# Exploring substitutions in a minibinder for an HTH asnC-type protein

The target is an HTH asnC-type domain-containing protein from Alphaproteobacteria.

Target sequence: MDEVDKKIVKILKNNSKTTLQNISEKINLSIAPTARRINQLEENNIIKNYSINIDETSLGYKFPAFIFISLEKQQSKNFDKFEKKILNFPEVVECWLMTGAKDYLIRIAVKDVEEFEEFLTKKLTVIDGVSSVETSIPLRRVKSEYSRVE

Starting binder: MSRAERKKRRAHRKMVAAIRLASARLRQVLADNEAAGGGELFVTVTVEQHPAPNEDVDVTVTIDVTASN

The two are predicted to dock like this:
Amino acid sequence: MDEVDKKIVKILKNNSKTTLQNISEKINLSIAPTARRINQLEENNIIKNYSINIDETSLGYKFPAFIFISLEKQQSKNFDKFEKKILNFPEVVECWLMTGAKDYLIRIAVKDVEEFEEFLTKKLTVIDGVSSVETSIPLRRVKSEYSRVE
Amino acid sequence: MSRAERKKRRAHRKMVAAIRLASARLRQVLADNEAAGGGELFVTVTVEQHPAPNEDVDVTVTIDVTASN
């Protein structure tokens, strides 16, 4: 990925609905080679997809939480079961397998404390092997970059 | 139902009860903070399962709350 490709990615990150003409002008190429570079970035999965960022509060999800989860250490197959279940929960918007004392970090977006309680009691702790749940409630989202481009 | 399944169900019931207790305390802490003017509130809620005597399980709840004035 050369400097021209890096510039294309920066332009698209800032406004992915911009025109091919605008991109070509900013990188000093004609439209055809600009299009070929973008197509190559997509084919190589450097550009993975195009999506939107949505204000979760406007959708009613006013209670964000970060949850550290530990599984019982003696059964490694519990990790596969946990991950399969997590993938199906719409409340869970991120899930990371972590190094250190805790096994997983998830971010959830729920409406309120009642939905938070229901998620924990009816979905999360029902998963075999869950031995601890540590929740930290964020005060505010200071920075919201989903991809690093430079 | 096997002995292992009964032990797992008992541990889960204790975990659920602990989460409900923590949630009730969290609701009260949030309501009290709103009544006091709605300052920043640092909250961590921890629910952990521990072994106990006689093949039982203890569940602990820790709620750490710090208000900034």

All structures and outcomes here are inferred from a model's predictions rather than measured.

## Mutant 1: S23T and V59D

Ser23, in the binder's helix, rests against target Glu117, while Val59 sits in a loop with no lasting target contact. With both replaced, the modelled interface improves, and this mutant becomes the incumbent, the design that subsequent substitutions build on.

Thr23 hydrogen-bonds to Glu117, and both it and binder Leu26 now reach target Phe116. Threonine's extra methyl group plausibly tightens the packing, though Asp59 may contribute too.

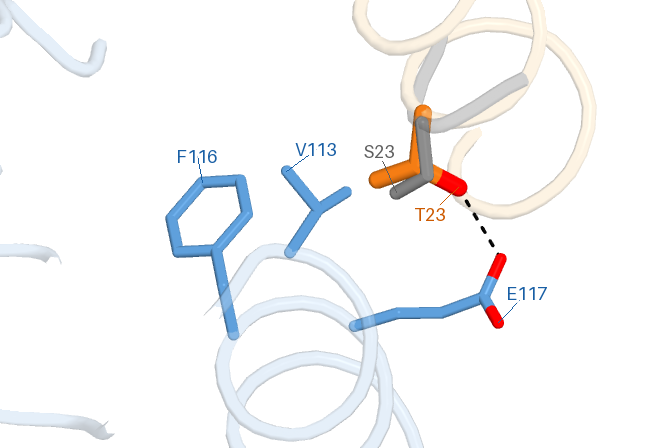
S23T, with the old side chain gray, the new one orange, and target Val113, Phe116 and Glu117 blue. In every panel, a dashed line is a polar contact in that particular model; only those that persist from model to model count as bonds in the text.

## Mutant 2: R9Q

Binder Arg9 lies in the helix without engaging the target. Glutamine leaves the prediction essentially unchanged and is not kept. It finds no partner either, which probably explains the indifference.

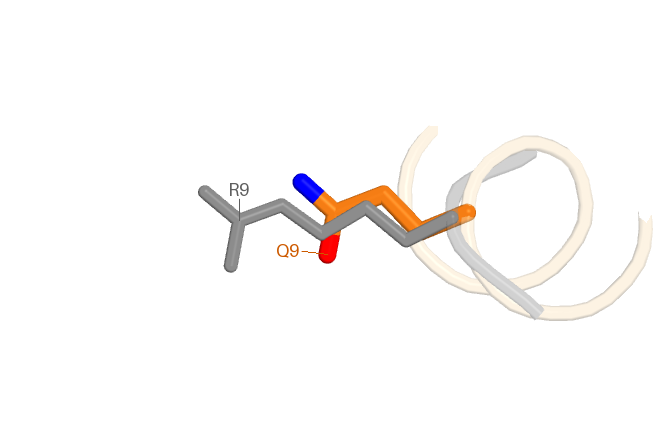
R9Q, with no target residue near enough to draw.

## Mutant 3: M15R and R20Y

On the binder's helix, Met15 touches target Thr125 and Ser131, and Arg20 grazes target Glu117. The pair underperforms in silico.

Arg15 hydrogen-bonds to the Thr125 backbone, Tyr20 leans on target Glu117 and Thr121, and binder His12 stops packing against Thr125. This mutant alone cannot show which substitution is responsible.

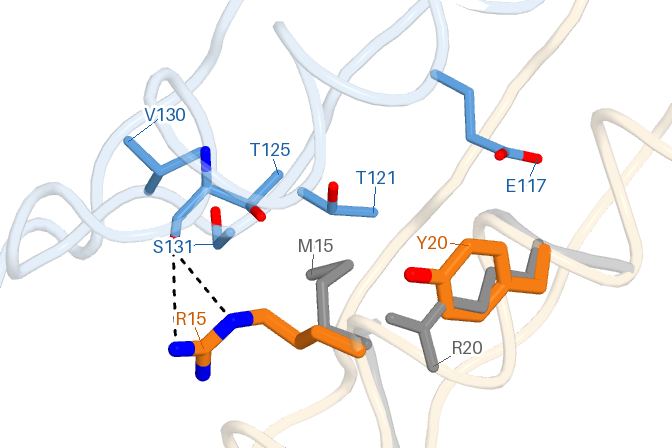
M15R and R20Y beside target Glu117, Thr121, Thr125 and Ser131.

## Mutant 4: Q49L

Gln49, on the binder's strand, touches target Ser131 and pairs with it backbone to backbone. By the model, the leucine version is about as likely to bind, so the incumbent stays. These contacts survive, as might be expected when the hydrogen bond needs only main-chain atoms.

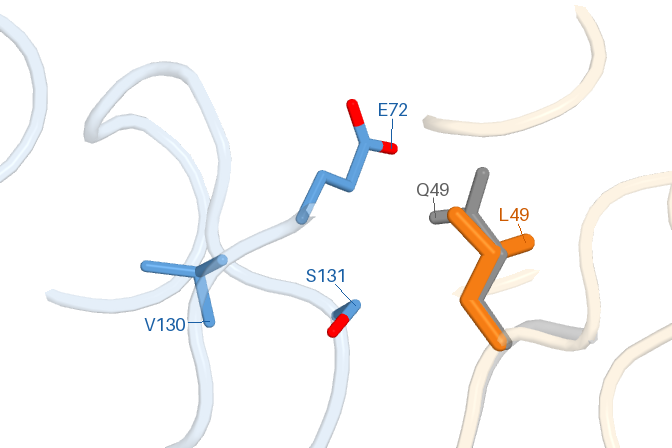
Q49L with target Glu72, Val130 and Ser131.

## Mutant 5: K8R

Lys8 in the binder's helix forms a salt bridge with target Asp128. Arginine makes no appreciable predicted difference and is set aside. It holds no stable target contact, suggesting that this bridge matters little.

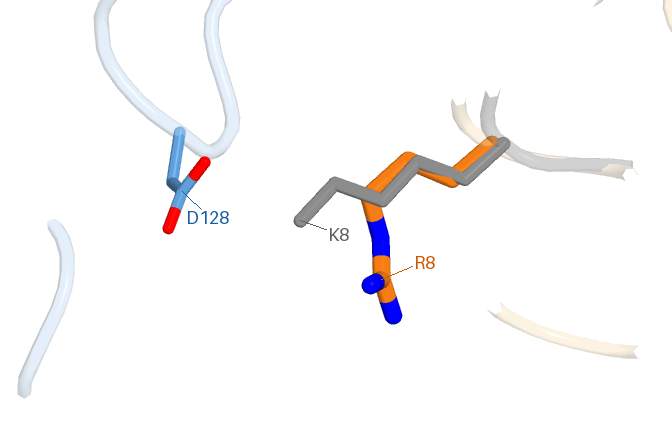
K8R and target Asp128.

## Mutant 6: M15R

Binder Met15, lying against target Thr125 and Ser131, now changes alone. The result is a better predicted binder and the new incumbent.

Arg15 hydrogen-bonds to Thr125 and packs against it and target Val126, while binder Gln49 gains a bond to the backbone of target Val130. A long side chain with a hydrogen-donating tip seems to suit this loop. The comparison also implicates R20Y in mutant 3's loss.

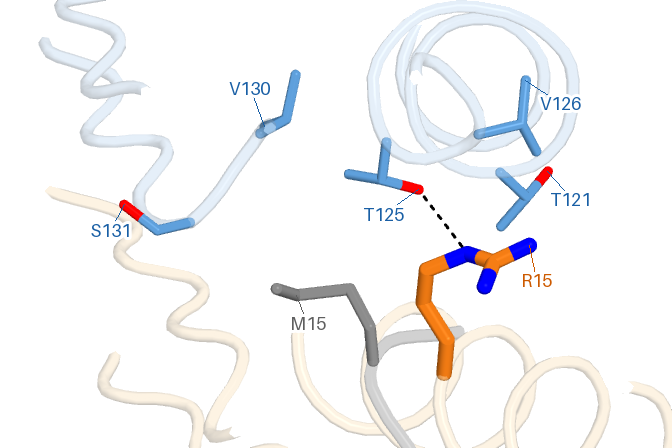
M15R among target Thr121, Thr125, Val126 and Ser131.

## Mutant 7: E48L

Glu48, on the binder's strand, only brushes target Ser131 and Ser132. Leucine brings a predicted loss.

Its contact is just as marginal, and elsewhere binder Ile19 parts from target Thr125. The local contacts offer no clear explanation.

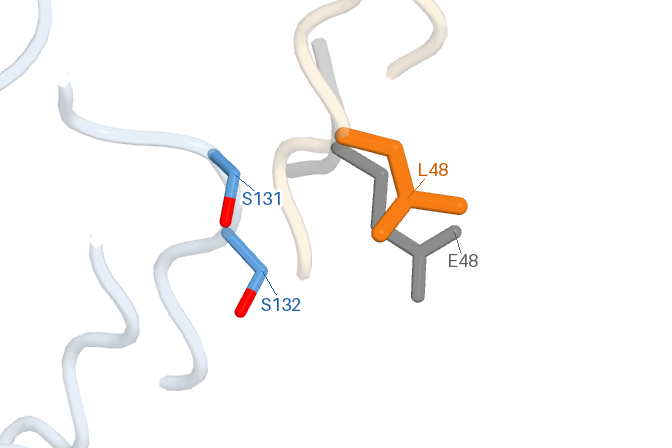
E48L near target Ser131 and Ser132.

## Mutant 8: L30P and L41M

The binder's helical Leu30 skims target Val113, and its loop residue Leu41 skims target Leu139. This mutant is far less likely to bind, by the model.

It cannot be placed reliably on the target. Proline lacks a backbone amide hydrogen and may disrupt the helix, but its effect is not separated from methionine's.

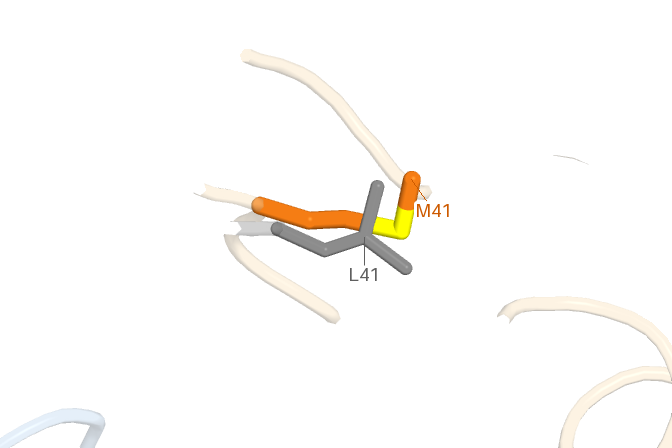
L41M, with no target residue close enough to show.

## Mutant 9: I19Y and E40P

Ile19 in the binder's helix nestles against target Leu120, Thr121 and Thr125. Glu40, in a binder loop, touches target Leu139 and pairs with target Arg140. The modelled interface deteriorates sharply.

Tyr19 additionally reaches target Val133, but Pro40 has no salt bridge and binder Arg15 loses its hold on Thr125. Crowding by the ring, the missing charge or a stiffer loop could each contribute.

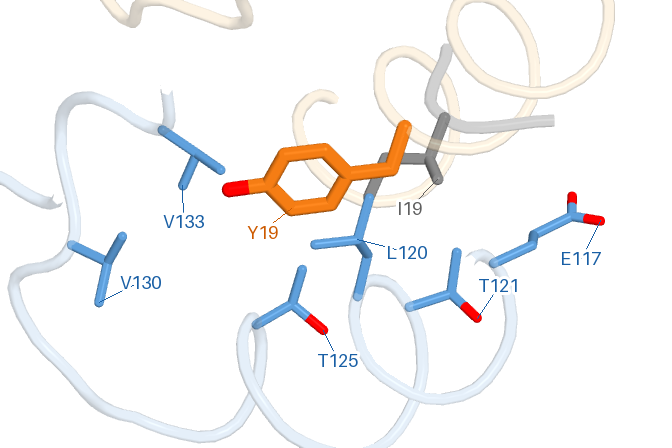
I19Y with target Leu120, Thr121, Thr125 and Val133.

## Mutant 10: R15Q and R20E

Binder Arg15 engages target Thr125 and Val126, and in this incumbent Arg20 forms a salt bridge with target Glu117. Replacing both causes a large predicted loss.

Gln15 still touches Thr125 and bonds to the backbone of target Val130, but Glu20 hardly meets Glu117. Repulsion between the acids is a likely contributor.

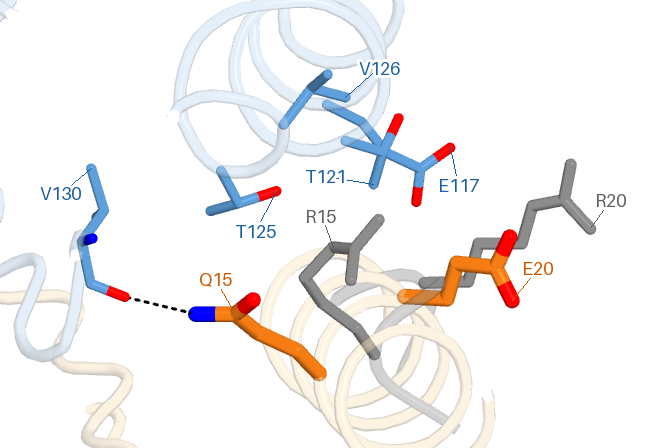
R15Q and R20E alongside target Glu117, Thr125, Val126 and Val130.

## Mutant 11: F42H and Q49K

On the binder's strand, Phe42 lies against target Leu139, and Gln49 hydrogen-bonds to the backbones of target Thr125, Val130 and Ser131. The mutant outperforms the incumbent in silico and replaces it.

Lys49 keeps those bonds and packs against Val130 and Ser131, while His42 largely lets go of Leu139. Binder Arg15 also gains a bond to the backbone of target Thr121. Lysine's positive tip may suit the loop's carbonyl oxygens, although neither substitution is tested alone.

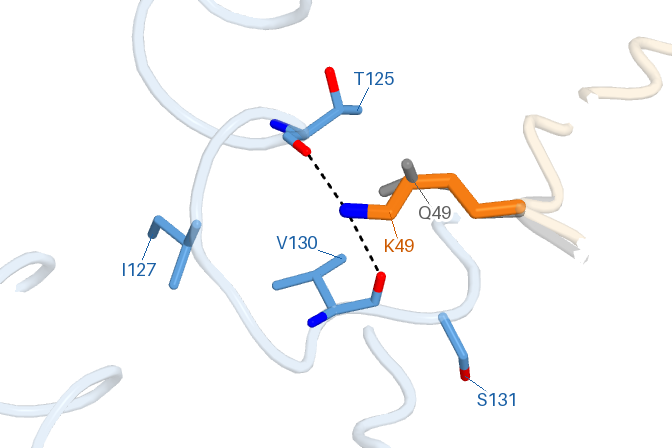
Q49K beside target Thr125, Ile127, Val130 and Ser131.

## Mutant 12: R15S and L26F

Binder Arg15 contacts target Thr121, Thr125 and Val126. Farther along the helix, Leu26 sits on target Phe63, Val113 and Phe116. The mutant is a much poorer predicted binder.

Ser15 has no persistent contact, and Phe26 misses Phe116. Serine is probably too short, and a rigid ring may fit this hydrophobic patch less well.

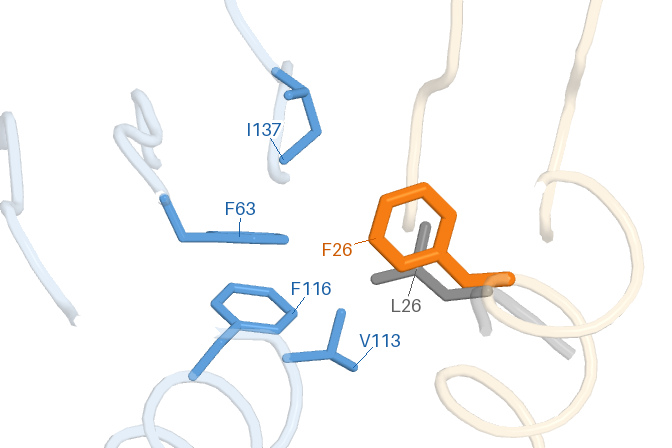
L26F with target Phe63, Val113, Phe116 and Ile137.

## Mutant 13: E48L

This substitution returns in the current incumbent, where binder Glu48 rests on target Ser132. Here the predicted loss is large.

Leu48 still touches Ser132, but binder Arg15 loses its hydrogen bonds to target Thr121 and Thr125. Leucine has now fared worse in two backgrounds, perhaps because this site prefers a polar side chain, though the mechanism is unclear.

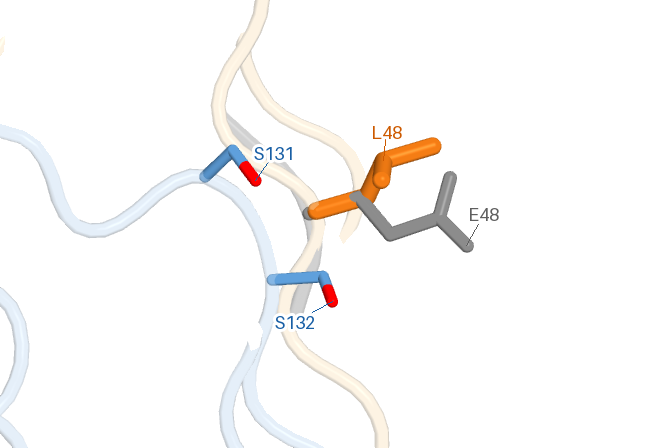
E48L next to target Ser131 and Ser132.

## Mutant 14: R27E and L41Q

Arg27, in the binder's helix, touches target Val113 and forms a salt bridge with target Glu117. Binder Leu41 grazes target Leu139. In silico, the mutant underperforms badly.

Glu27 retains Val113, but neither it nor binder Arg20 bridges to Glu117. Charge reversal beside an acidic residue is the likelier cause, with Gln41's share unknown.

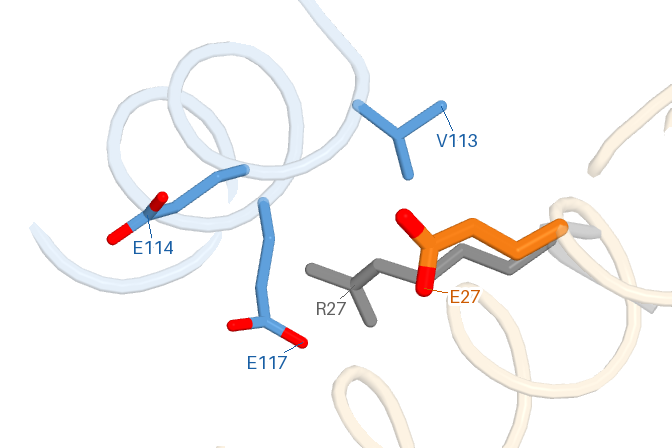
R27E with target Val113, Glu114 and Glu117.

## Mutant 15: L26T and T44S

Binder Leu26 covers target Phe63, Val113 and Phe116, while Thr44 on the binder's strand touches target Glu134. The model finds binding much less likely after these substitutions.

Ser44 bonds to the backbone of target Thr135, but Thr26 merely brushes target Ile137, and binder Arg27 loses its salt bridge. Threonine is probably too small and polar for the patch.

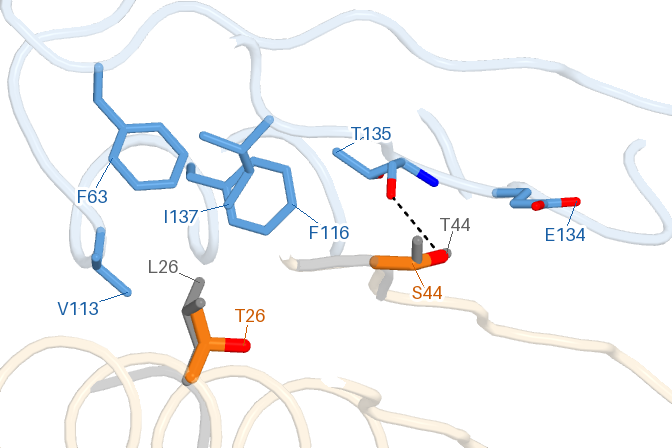
L26T and T44S with target Phe63, Val113, Phe116, Glu134, Thr135 and Ile137.

## Mutant 16: L26K and T46N

Binder Leu26 occupies that same patch, and Thr46 on the binder's strand lightly meets target Val133 and Glu134. A steep predicted loss follows.

No dependable bound arrangement emerges. Burying lysine's charge among hydrophobic groups would be costly, and asparagine is also less suited to strands than threonine.

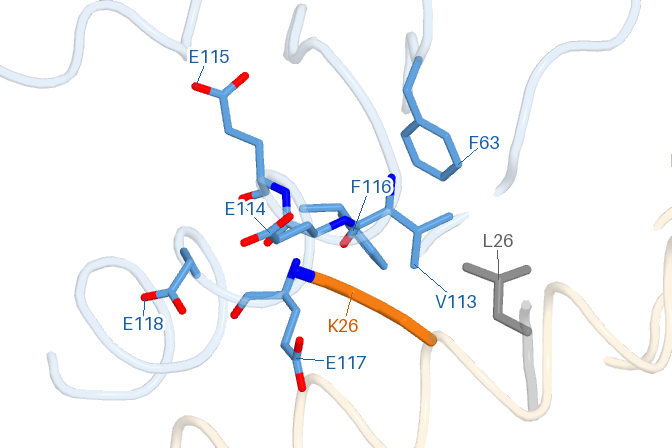
L26K, laid onto the incumbent's pose, near target Phe63, Val113 and Phe116.

## Mutant 17: P51N

Pro51, in the loop after the binder's strand, has only glancing contact with target Glu72. With asparagine, the modelled interface deteriorates greatly.

Asn51 packs against Glu72 and bonds to the backbone of target Val130, yet binder Arg15 loses target Thr121 and Val126, and binder Ile19 loses target Thr125. Proline's rigidity may help keep this end of the interface aligned.

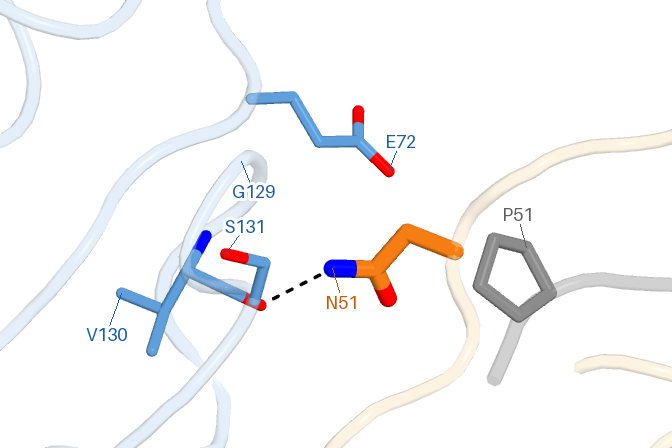
P51N beside target Glu72, Gly129, Val130 and Ser131.

## Mutant 18: R27K

Binder Arg27 lies on target Val113 and pairs with target Glu117. Lysine makes a poorer predicted binder.

Lys27 bridges to target Glu114 instead, and binder Arg20 also loses its bridge to Glu117. Positive charge alone seems insufficient, so arginine's reach and broad tip may matter.

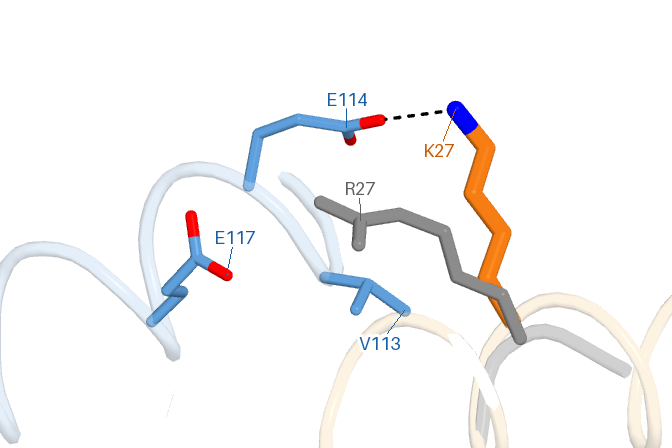
R27K near target Val113, Glu114 and Glu117.

## Mutant 19: L26I and R27F

Binder Leu26 contacts target Phe63, Val113 and Phe116, and its neighbor Arg27 contacts target Val113 and Glu117. This mutant falls far behind the incumbent in silico.

The model gives no trustworthy placement. Isoleucine branches closer to the backbone and phenylalanine cannot form a salt bridge, so either could be responsible.

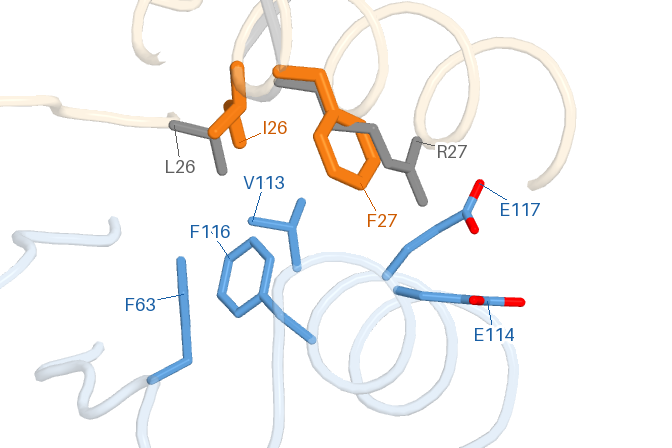
L26I and R27F with target Phe63, Val113, Phe116 and Glu117.

## What this target wants from a binder

The best design is mutant 11, which carries M15R, S23T, F42H, Q49K and V59D. It is a far better predicted binder than the start, with a confidently modelled interface.

Final binder: MSRAERKKRRAHRKRVAAIRLATARLRQVLADNEAAGGGELHVTVTVEKHPAPNEDVDDTVTIDVTASN

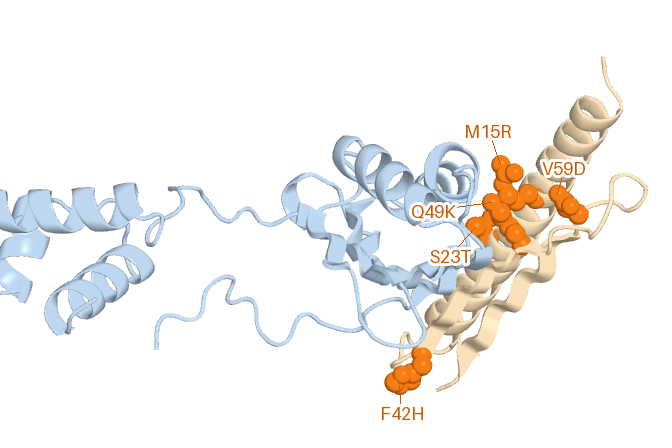
The final complex, with the target pale blue, the binder pale orange and the substituted side chains as orange spheres.

The predictions favor a binder that presents a strand and a helix together. Binder Val43, Val45, Val47 and Lys49 pair through their backbones with target Ile137, Thr135, Val133 and Ser131.

Along the binder's helix, they favor leucine at 26 for the target's Phe63, Val113 and Phe116 patch, with a compact Thr23 beside it and an aliphatic Ile19 against target Leu120. Arginines at 20 and 27 complement target Glu117. Near the target loop around Thr125 and Val130, long, positive hydrogen-bond donors fare well: Arg15 on direct evidence, Lys49 only as part of a pair.

The predictions argue against leucine at binder position 48, asparagine in place of Pro51 and even lysine in place of Arg27. Paired substitutions also suggest avoiding acids opposite target Glu117, tyrosine at binder 19 or 20, proline within the helix and changes to the shape or polarity of Leu26.